Side-chain swaps in a nanobody against a DUF1844 protein

The target is a DUF1844 domain-containing protein from Acidobacteriota.

Target sequence: MFDRQQAESAGPTPASTATSESPSNSASRAGSAEAPTFIGFVAGLVHSAATYLGLAPNPASGKTEVDLKAAQQMIEILSMLERKTKGNLTPEEERFLQNSLTDLRLTYVRVATSQR

Starting nanobody, numbered sequentially along the chain: QVQLVESGGGSVQAGGSLRLSCAASGSTFALRVMGWFRQAPGKEREGVAALNTRDGSTYYANSVKGRFTVSLDNAKNTVYLQMNSLKPEDTALYYCAASFLSLSPEYFRFYVSYWGQGTQVTVSA

Predicted starting complex, target first:
């Protein structure tokens, strides 16, 4: 569900199957999409946090920018999810969430100390 | 940001071997998955192989299992794809790809953060 144009990071060849889906009339197919997974949902949040940390281009602007306040907020959301889901995750889900939080927190500190 | 540069493509007869290389530069500390995609003419791009840089786990498309091996040289920030027992249906443009998400490879295609420009592999009968 991330982007039907999610394959938009597909390099120079048009990822015409990616997308657009538009977010709008695609609604006519929204109810038939594959069921969301916890890993897929968390991966989207981690990607957003990493984008705010300057690790990836902002999808809207195509530019790599840092927004530490937004990054911190995403990390706090992920931390809250870790607490709320404790005891209810598969080992793979738990490992992904924990590793992602560790990596994001370390990256946050690295980026924050390089900002003025 | 990260740049990915592929090399090693070329032409080979069926049954032959090739080794692709992808050198990463830039903010490579952030990369958590690296791997390879391919696109044959008239077909959708598909994932081929991926490697998690933290735990070394790997994934392969069913069509290449047992024939292709992905590996990483951390010192050179370079991922390799060793392709053995090549078949004409392996003919495609091969792209290096990388992500900063520590995911199983089934999600890699949704969260590719960086793409290379691609290197052509042609396998003749």

All structures and binding effects here are model predictions, and experiments might show something different.

The first candidate carries Leu103Ala in the binder's CDR3 loop, and the swap is predicted to be harmful. The leucine rests against target Phe96, whereas with alanine the binder cannot be placed reliably. A methyl group is probably too short to cover the aromatic ring. The starting design remains the running best.

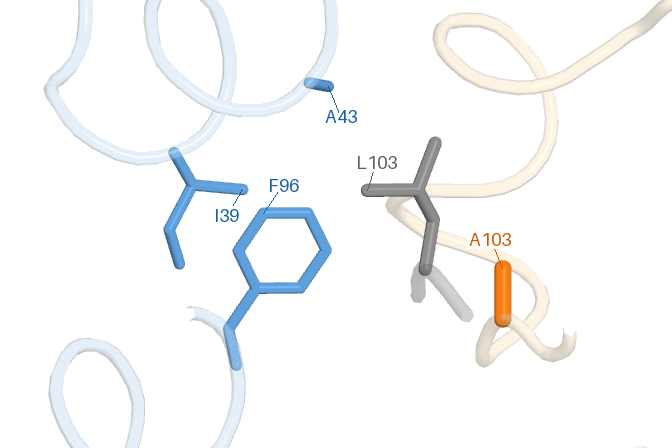
Leu103Ala beside target Ile39, Ala43 and Phe96, with the old side chain gray, the new one orange and target residues blue. Throughout, dashed lines are the polar contacts of just the one model drawn; the text goes by what most predictions agree on, which may be fewer bonds.

Leu103Pro, at the same position, is also predicted to be harmful. Again no dependable pose emerges. Proline is nonpolar, but its side chain curls back onto the backbone, so it may likewise lack the reach to cover target Phe96.

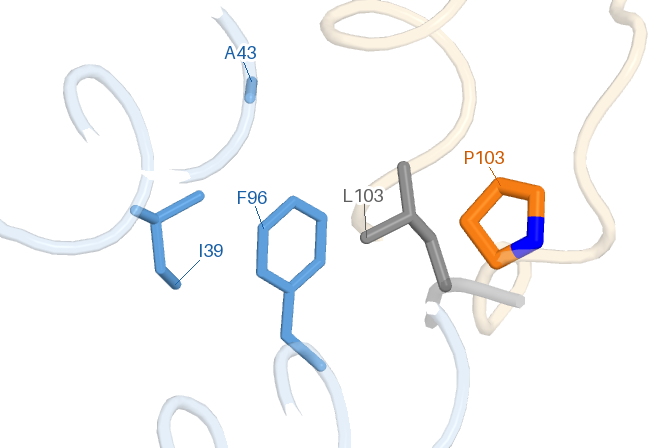
Leu103Pro with target Ile39, Ala43 and Phe96.

Pairing Tyr111Asn with Val112Pro in CDR3 is predicted to be harmless, with no clear gain. The pose shifts, and the tyrosine's contact with target Ala43 is lost, while binder position 112 has no stable partner before or after. That contact appears dispensable here, but neither swap is kept.

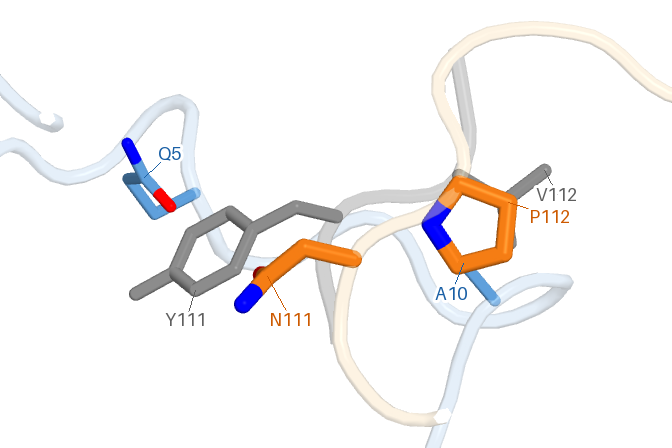
Tyr111Asn and Val112Pro, with the old binder laid onto the new pose and target Gln5 and Ala10 drawn.

The CDR3 swap Ser102Pro is predicted to be very helpful. Serine only grazes target Phe96 and Asn99, but proline settles against both and against target Ser100. The binder shifts, and its framework Gln1 gains a backbone-to-backbone hydrogen bond with target Gly54. The proline ring plausibly fills space along the target helix while stiffening the loop. This candidate becomes the running best.

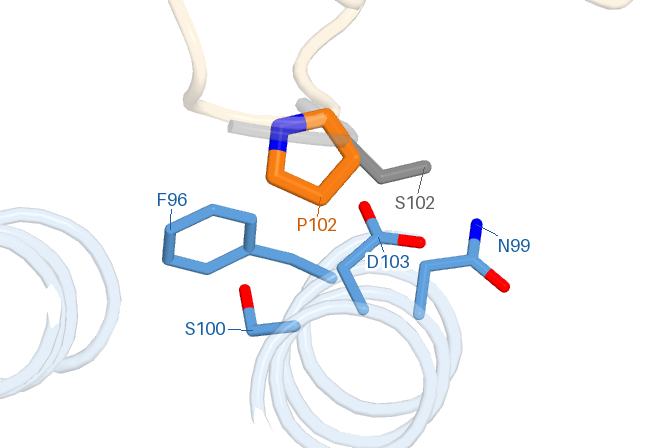
Ser102Pro with target Phe96, Asn99, Ser100 and Asp103.

On that background, Phe100Ile in CDR3 is predicted to be very harmful. Phenylalanine spans target His47, Ala50 and Leu55, where a helix gives way to a loop. Isoleucine loses Ala50, and the binder adopts a different pose. On its own, the smaller, branched side chain seems unable to cover this patch.

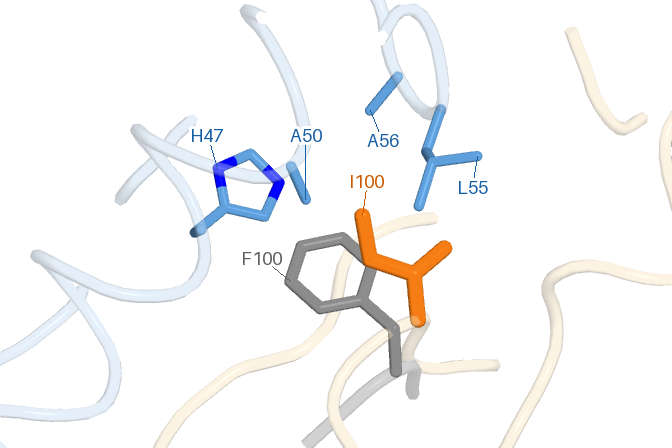
Phe100Ile with target His47, Ala50, Leu55 and Ala56.

Next comes Phe110Asp in CDR3, which is predicted to be helpful. The phenylalanine has no lasting contact with the target, whereas the aspartate is linked to target Arg29 by a hydrogen bond involving backbone. As the pose shifts, binder Leu103 reaches target Ile39, although binder Glu106 comes near the similarly charged target Glu92. The benefit could come from the new contacts or from replacing an unused hydrophobic ring. Asp110 joins Pro102 in the running best.

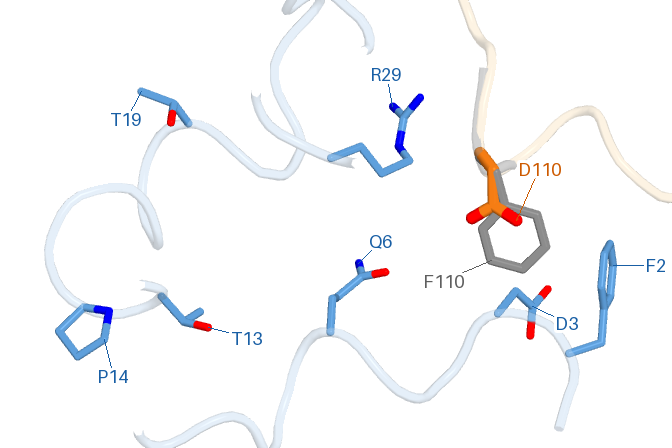
Phe110Asp with target residues including Phe2, Gln6, Thr19 and Arg29.

A candidate combining Leu101Ser and Leu103Gly in CDR3 is predicted to be harmful. In a different pose, Ser101 keeps target Phe96 but gives up target Val46, while Gly103 loses target Ile39 and only brushes Phe96. Removing both leucines probably uncovers nonpolar surface on the target's helices, though their shares of the loss cannot be separated.

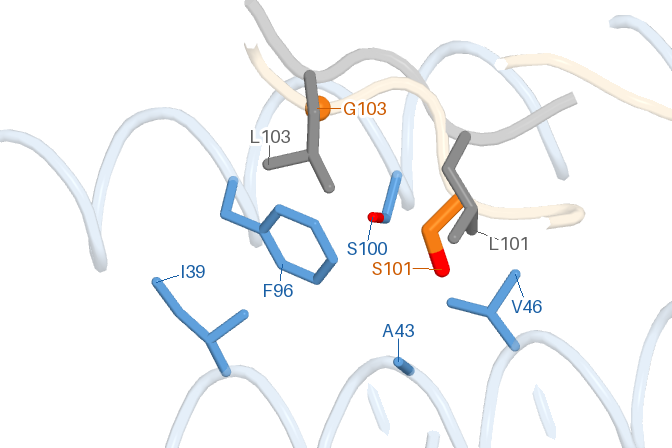
Leu101Ser and Leu103Gly with target Ile39, Ala43, Val46, Phe96 and Ser100.

Phe100Ile returns, now with binder Asp110 present, and is again predicted to be very harmful. This time isoleucine holds target Ala50 and Leu55 but loses His47. Binder Leu101 trades target Phe96 for Ala43, binder Leu103 leaves target Ile39, and binder Phe29 leaves target Thr107. A poor local fit appears to disturb much of the interface.

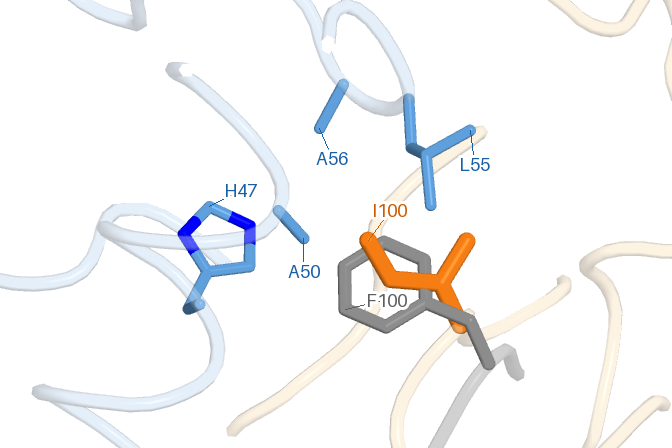
Phe100Ile with target His47, Ala50, Leu55 and Ala56 around it.

Together, Pro102Gly and Val112Pro are predicted to be very harmful. Proline's fit against target Phe96, Asn99 and Ser100 dwindles to a faint touch on Phe96. Binder position 112 still has no stable partner, and binder Leu101 gains target Ala43. Given the earlier benefit of Pro102, its replacement by flexible glycine is the likelier cause, but this pair does not isolate it.

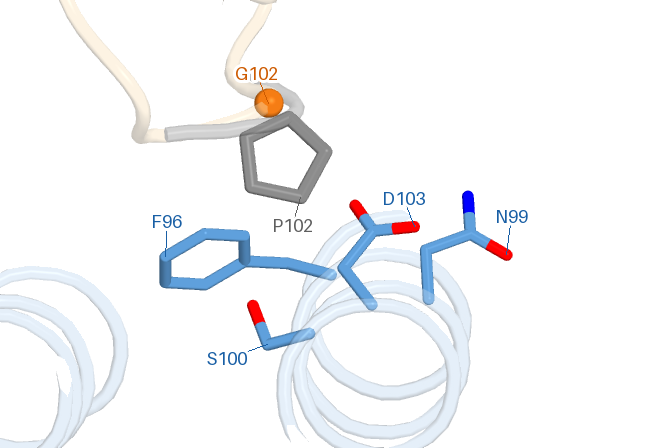
Pro102Gly with target Phe96, Asn99, Ser100 and Asp103.

With Phe29Ile in CDR1 and Ser113Asn in CDR3, the change is predicted to be harmful. Binder Phe29 lies against target Thr107 and Arg110, while isoleucine hardly reaches the arginine. Binder Asn113 skims target His47, where serine had no firm contact, and binder Leu101 gains target Ala43. A flat ring may suit arginine's long side chain and planar tip better than isoleucine does, although either swap could be responsible.

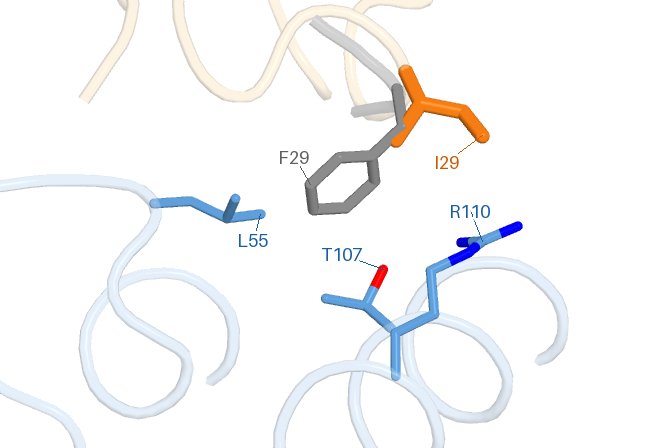
Phe29Ile with target Leu55, Thr107 and Arg110.

Ser113Leu alone is predicted to be very harmful. Leucine adds a contact with target His47, but the pose shifts and binder Tyr107 loses a hydrogen bond to target Glu92. Binder Glu106 also moves away from that glutamate, which should ease repulsion. Leucine may be crowding a patch that binder Phe100 already occupies, so that an added contact costs more than it brings.

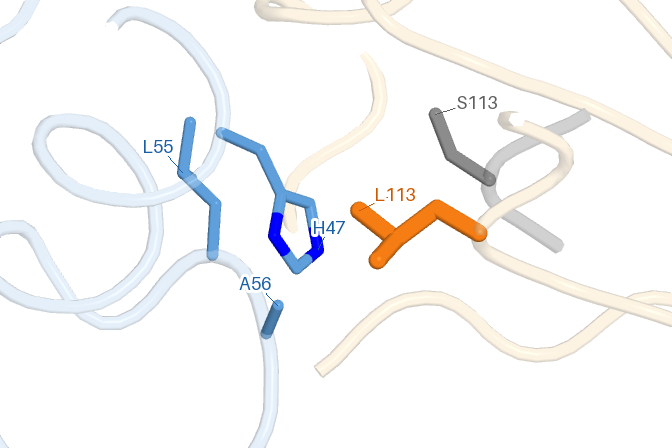
Ser113Leu with target His47, Leu55 and Ala56.

The CDR3 pair Pro102Ser and Tyr107Asp is predicted to be very harmful. Serine replaces proline's close fit with glancing contacts to target Phe96, Asn99 and Asp103. Tyrosine leans on and hydrogen-bonds to target Glu92, whereas aspartate sets one negative charge beside another. Among other rearrangements, binder Leu101 loses target Phe96 and binder Leu103 loses target Ile39. Looser packing and repulsion may both contribute.

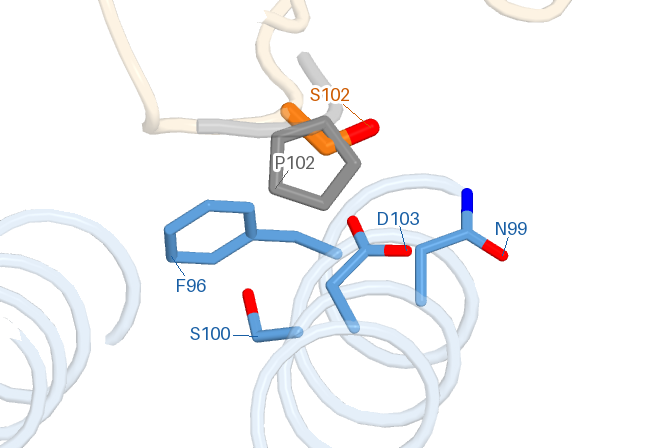
Pro102Ser with target Phe96, Asn99, Ser100 and Asp103.

Phe100Ile and Ser113Leu, made together, are predicted to be helpful, although each alone is very harmful to the same running best. Ile100 keeps only target His47, and Leu113 now rests on target Ala56. In the shifted pose, binder Leu101 gains target Ala43 and His47. A reasonable inference is that shrinking position 100 makes room for the leucine, which in turn makes up for the lost bulk. Both swaps enter the running best.

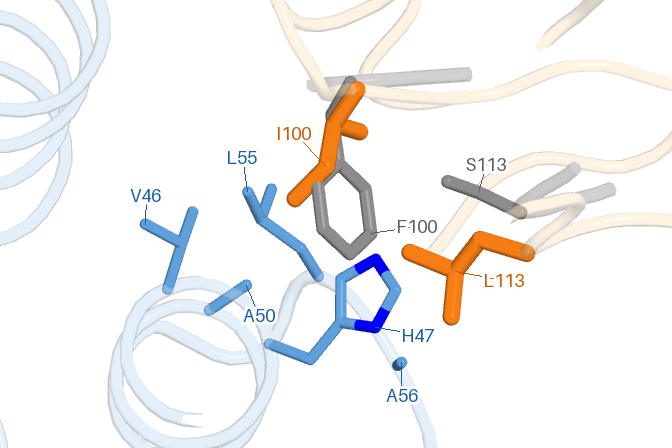
Phe100Ile and Ser113Leu with target Val46, His47, Ala50, Leu55 and Ala56.

Adding Leu101Phe and Asp110Ala is predicted to be very harmful. Phenylalanine meets the same target residues as leucine: Ala43, Val46, His47 and Phe96. Binder Asp110 no longer has a stable target contact in the running best, and alanine makes none, so the contacts at the swapped positions do not explain the result. Elsewhere, binder Gln1 changes partners, Ile100 loses target His47 to binder Leu113, and binder Tyr107 comes off target Ile39. The larger ring may displace its neighbours, but the lost charge could also matter.

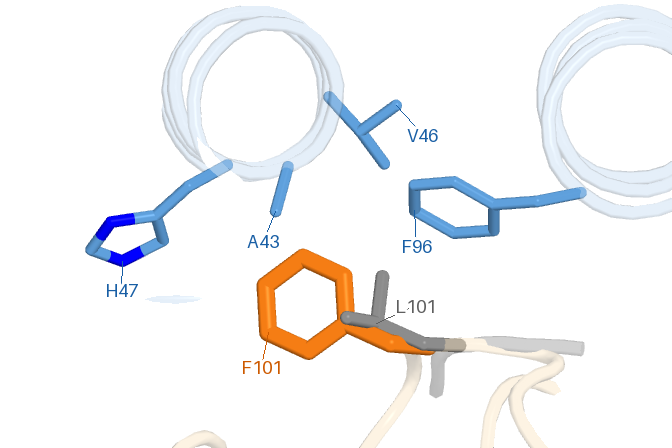
Leu101Phe with target Ala43, Val46, His47 and Phe96.

A candidate with Phe29Gln and Tyr107His is predicted to be very harmful. Beforehand, binder Phe29 covers target Thr107 and Arg110, and binder Tyr107 lies against target Ile39 and Glu92, hydrogen-bonding to the latter. The variant has no reliable pose, so its contacts cannot be read. Both swaps reduce aromatic surface, a plausible cause that cannot be assigned to either alone.

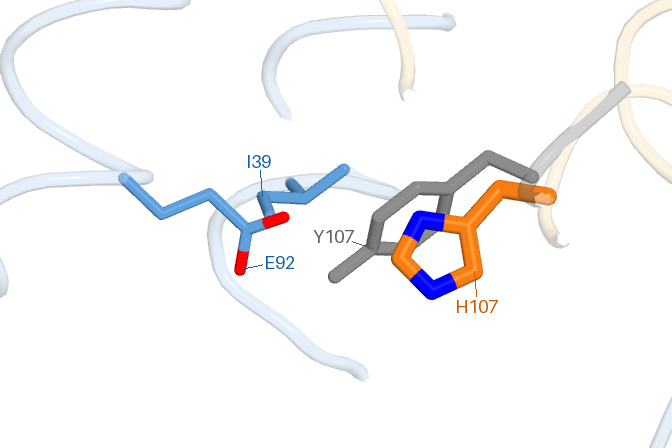
Tyr107His, with the variant laid onto the earlier design's pose and target Ile39 and Glu92 drawn.

The best design overall carries Phe100Ile, Ser102Pro, Phe110Asp and Ser113Leu. It is predicted to be far better than the start, and its interface is modelled with confidence.

Final sequence: QVQLVESGGGSVQAGGSLRLSCAASGSTFALRVMGWFRQAPGKEREGVAALNTRDGSTYYANSVKGRFTVSLDNAKNTVYLQMNSLKPEDTALYYCAASILPLSPEYFRDYVLYWGQGTQVTVSA

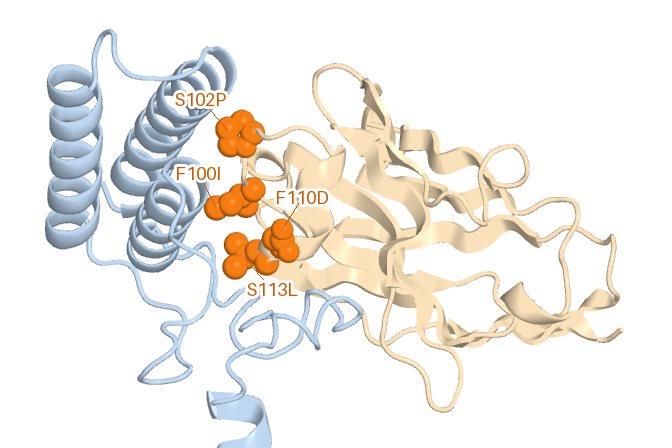
The whole final complex, with the target pale blue, the binder pale orange and side chains that differ from the start as orange spheres.

Against this target, the predictions favor a nonpolar CDR3 stretch laid across the helices. Proline at binder position 102, the clearest single gain, fits target Phe96, Asn99 and Ser100. Leucines at binder positions 101 and 103 cover target Ile39, Ala43, Val46, His47 and Phe96. Binder positions 100 and 113 are best chosen together, with isoleucine and leucine favored over phenylalanine and serine, and either mixed pairing strongly disfavored. Aspartate is preferred to phenylalanine at binder position 110, even though it ends without a stable target contact.

Around this core, the favored design keeps binder Phe29 against target Thr107 and Arg110, and binder Tyr107 hydrogen-bonded to target Glu92, though the evidence for both aromatics comes from paired swaps. It also retains a salt bridge from binder Arg32 to target Asp103 and hydrogen bonds from binder Gln1 and Tyr114 to the target loop at Gly54 and Leu55, none tested by a direct swap. The predictions disfavor trimming the central leucines, giving up Pro102, or changing only one of positions 100 and 113. More tentatively, they disfavor an aromatic ring at binder position 101 and an acid at 107.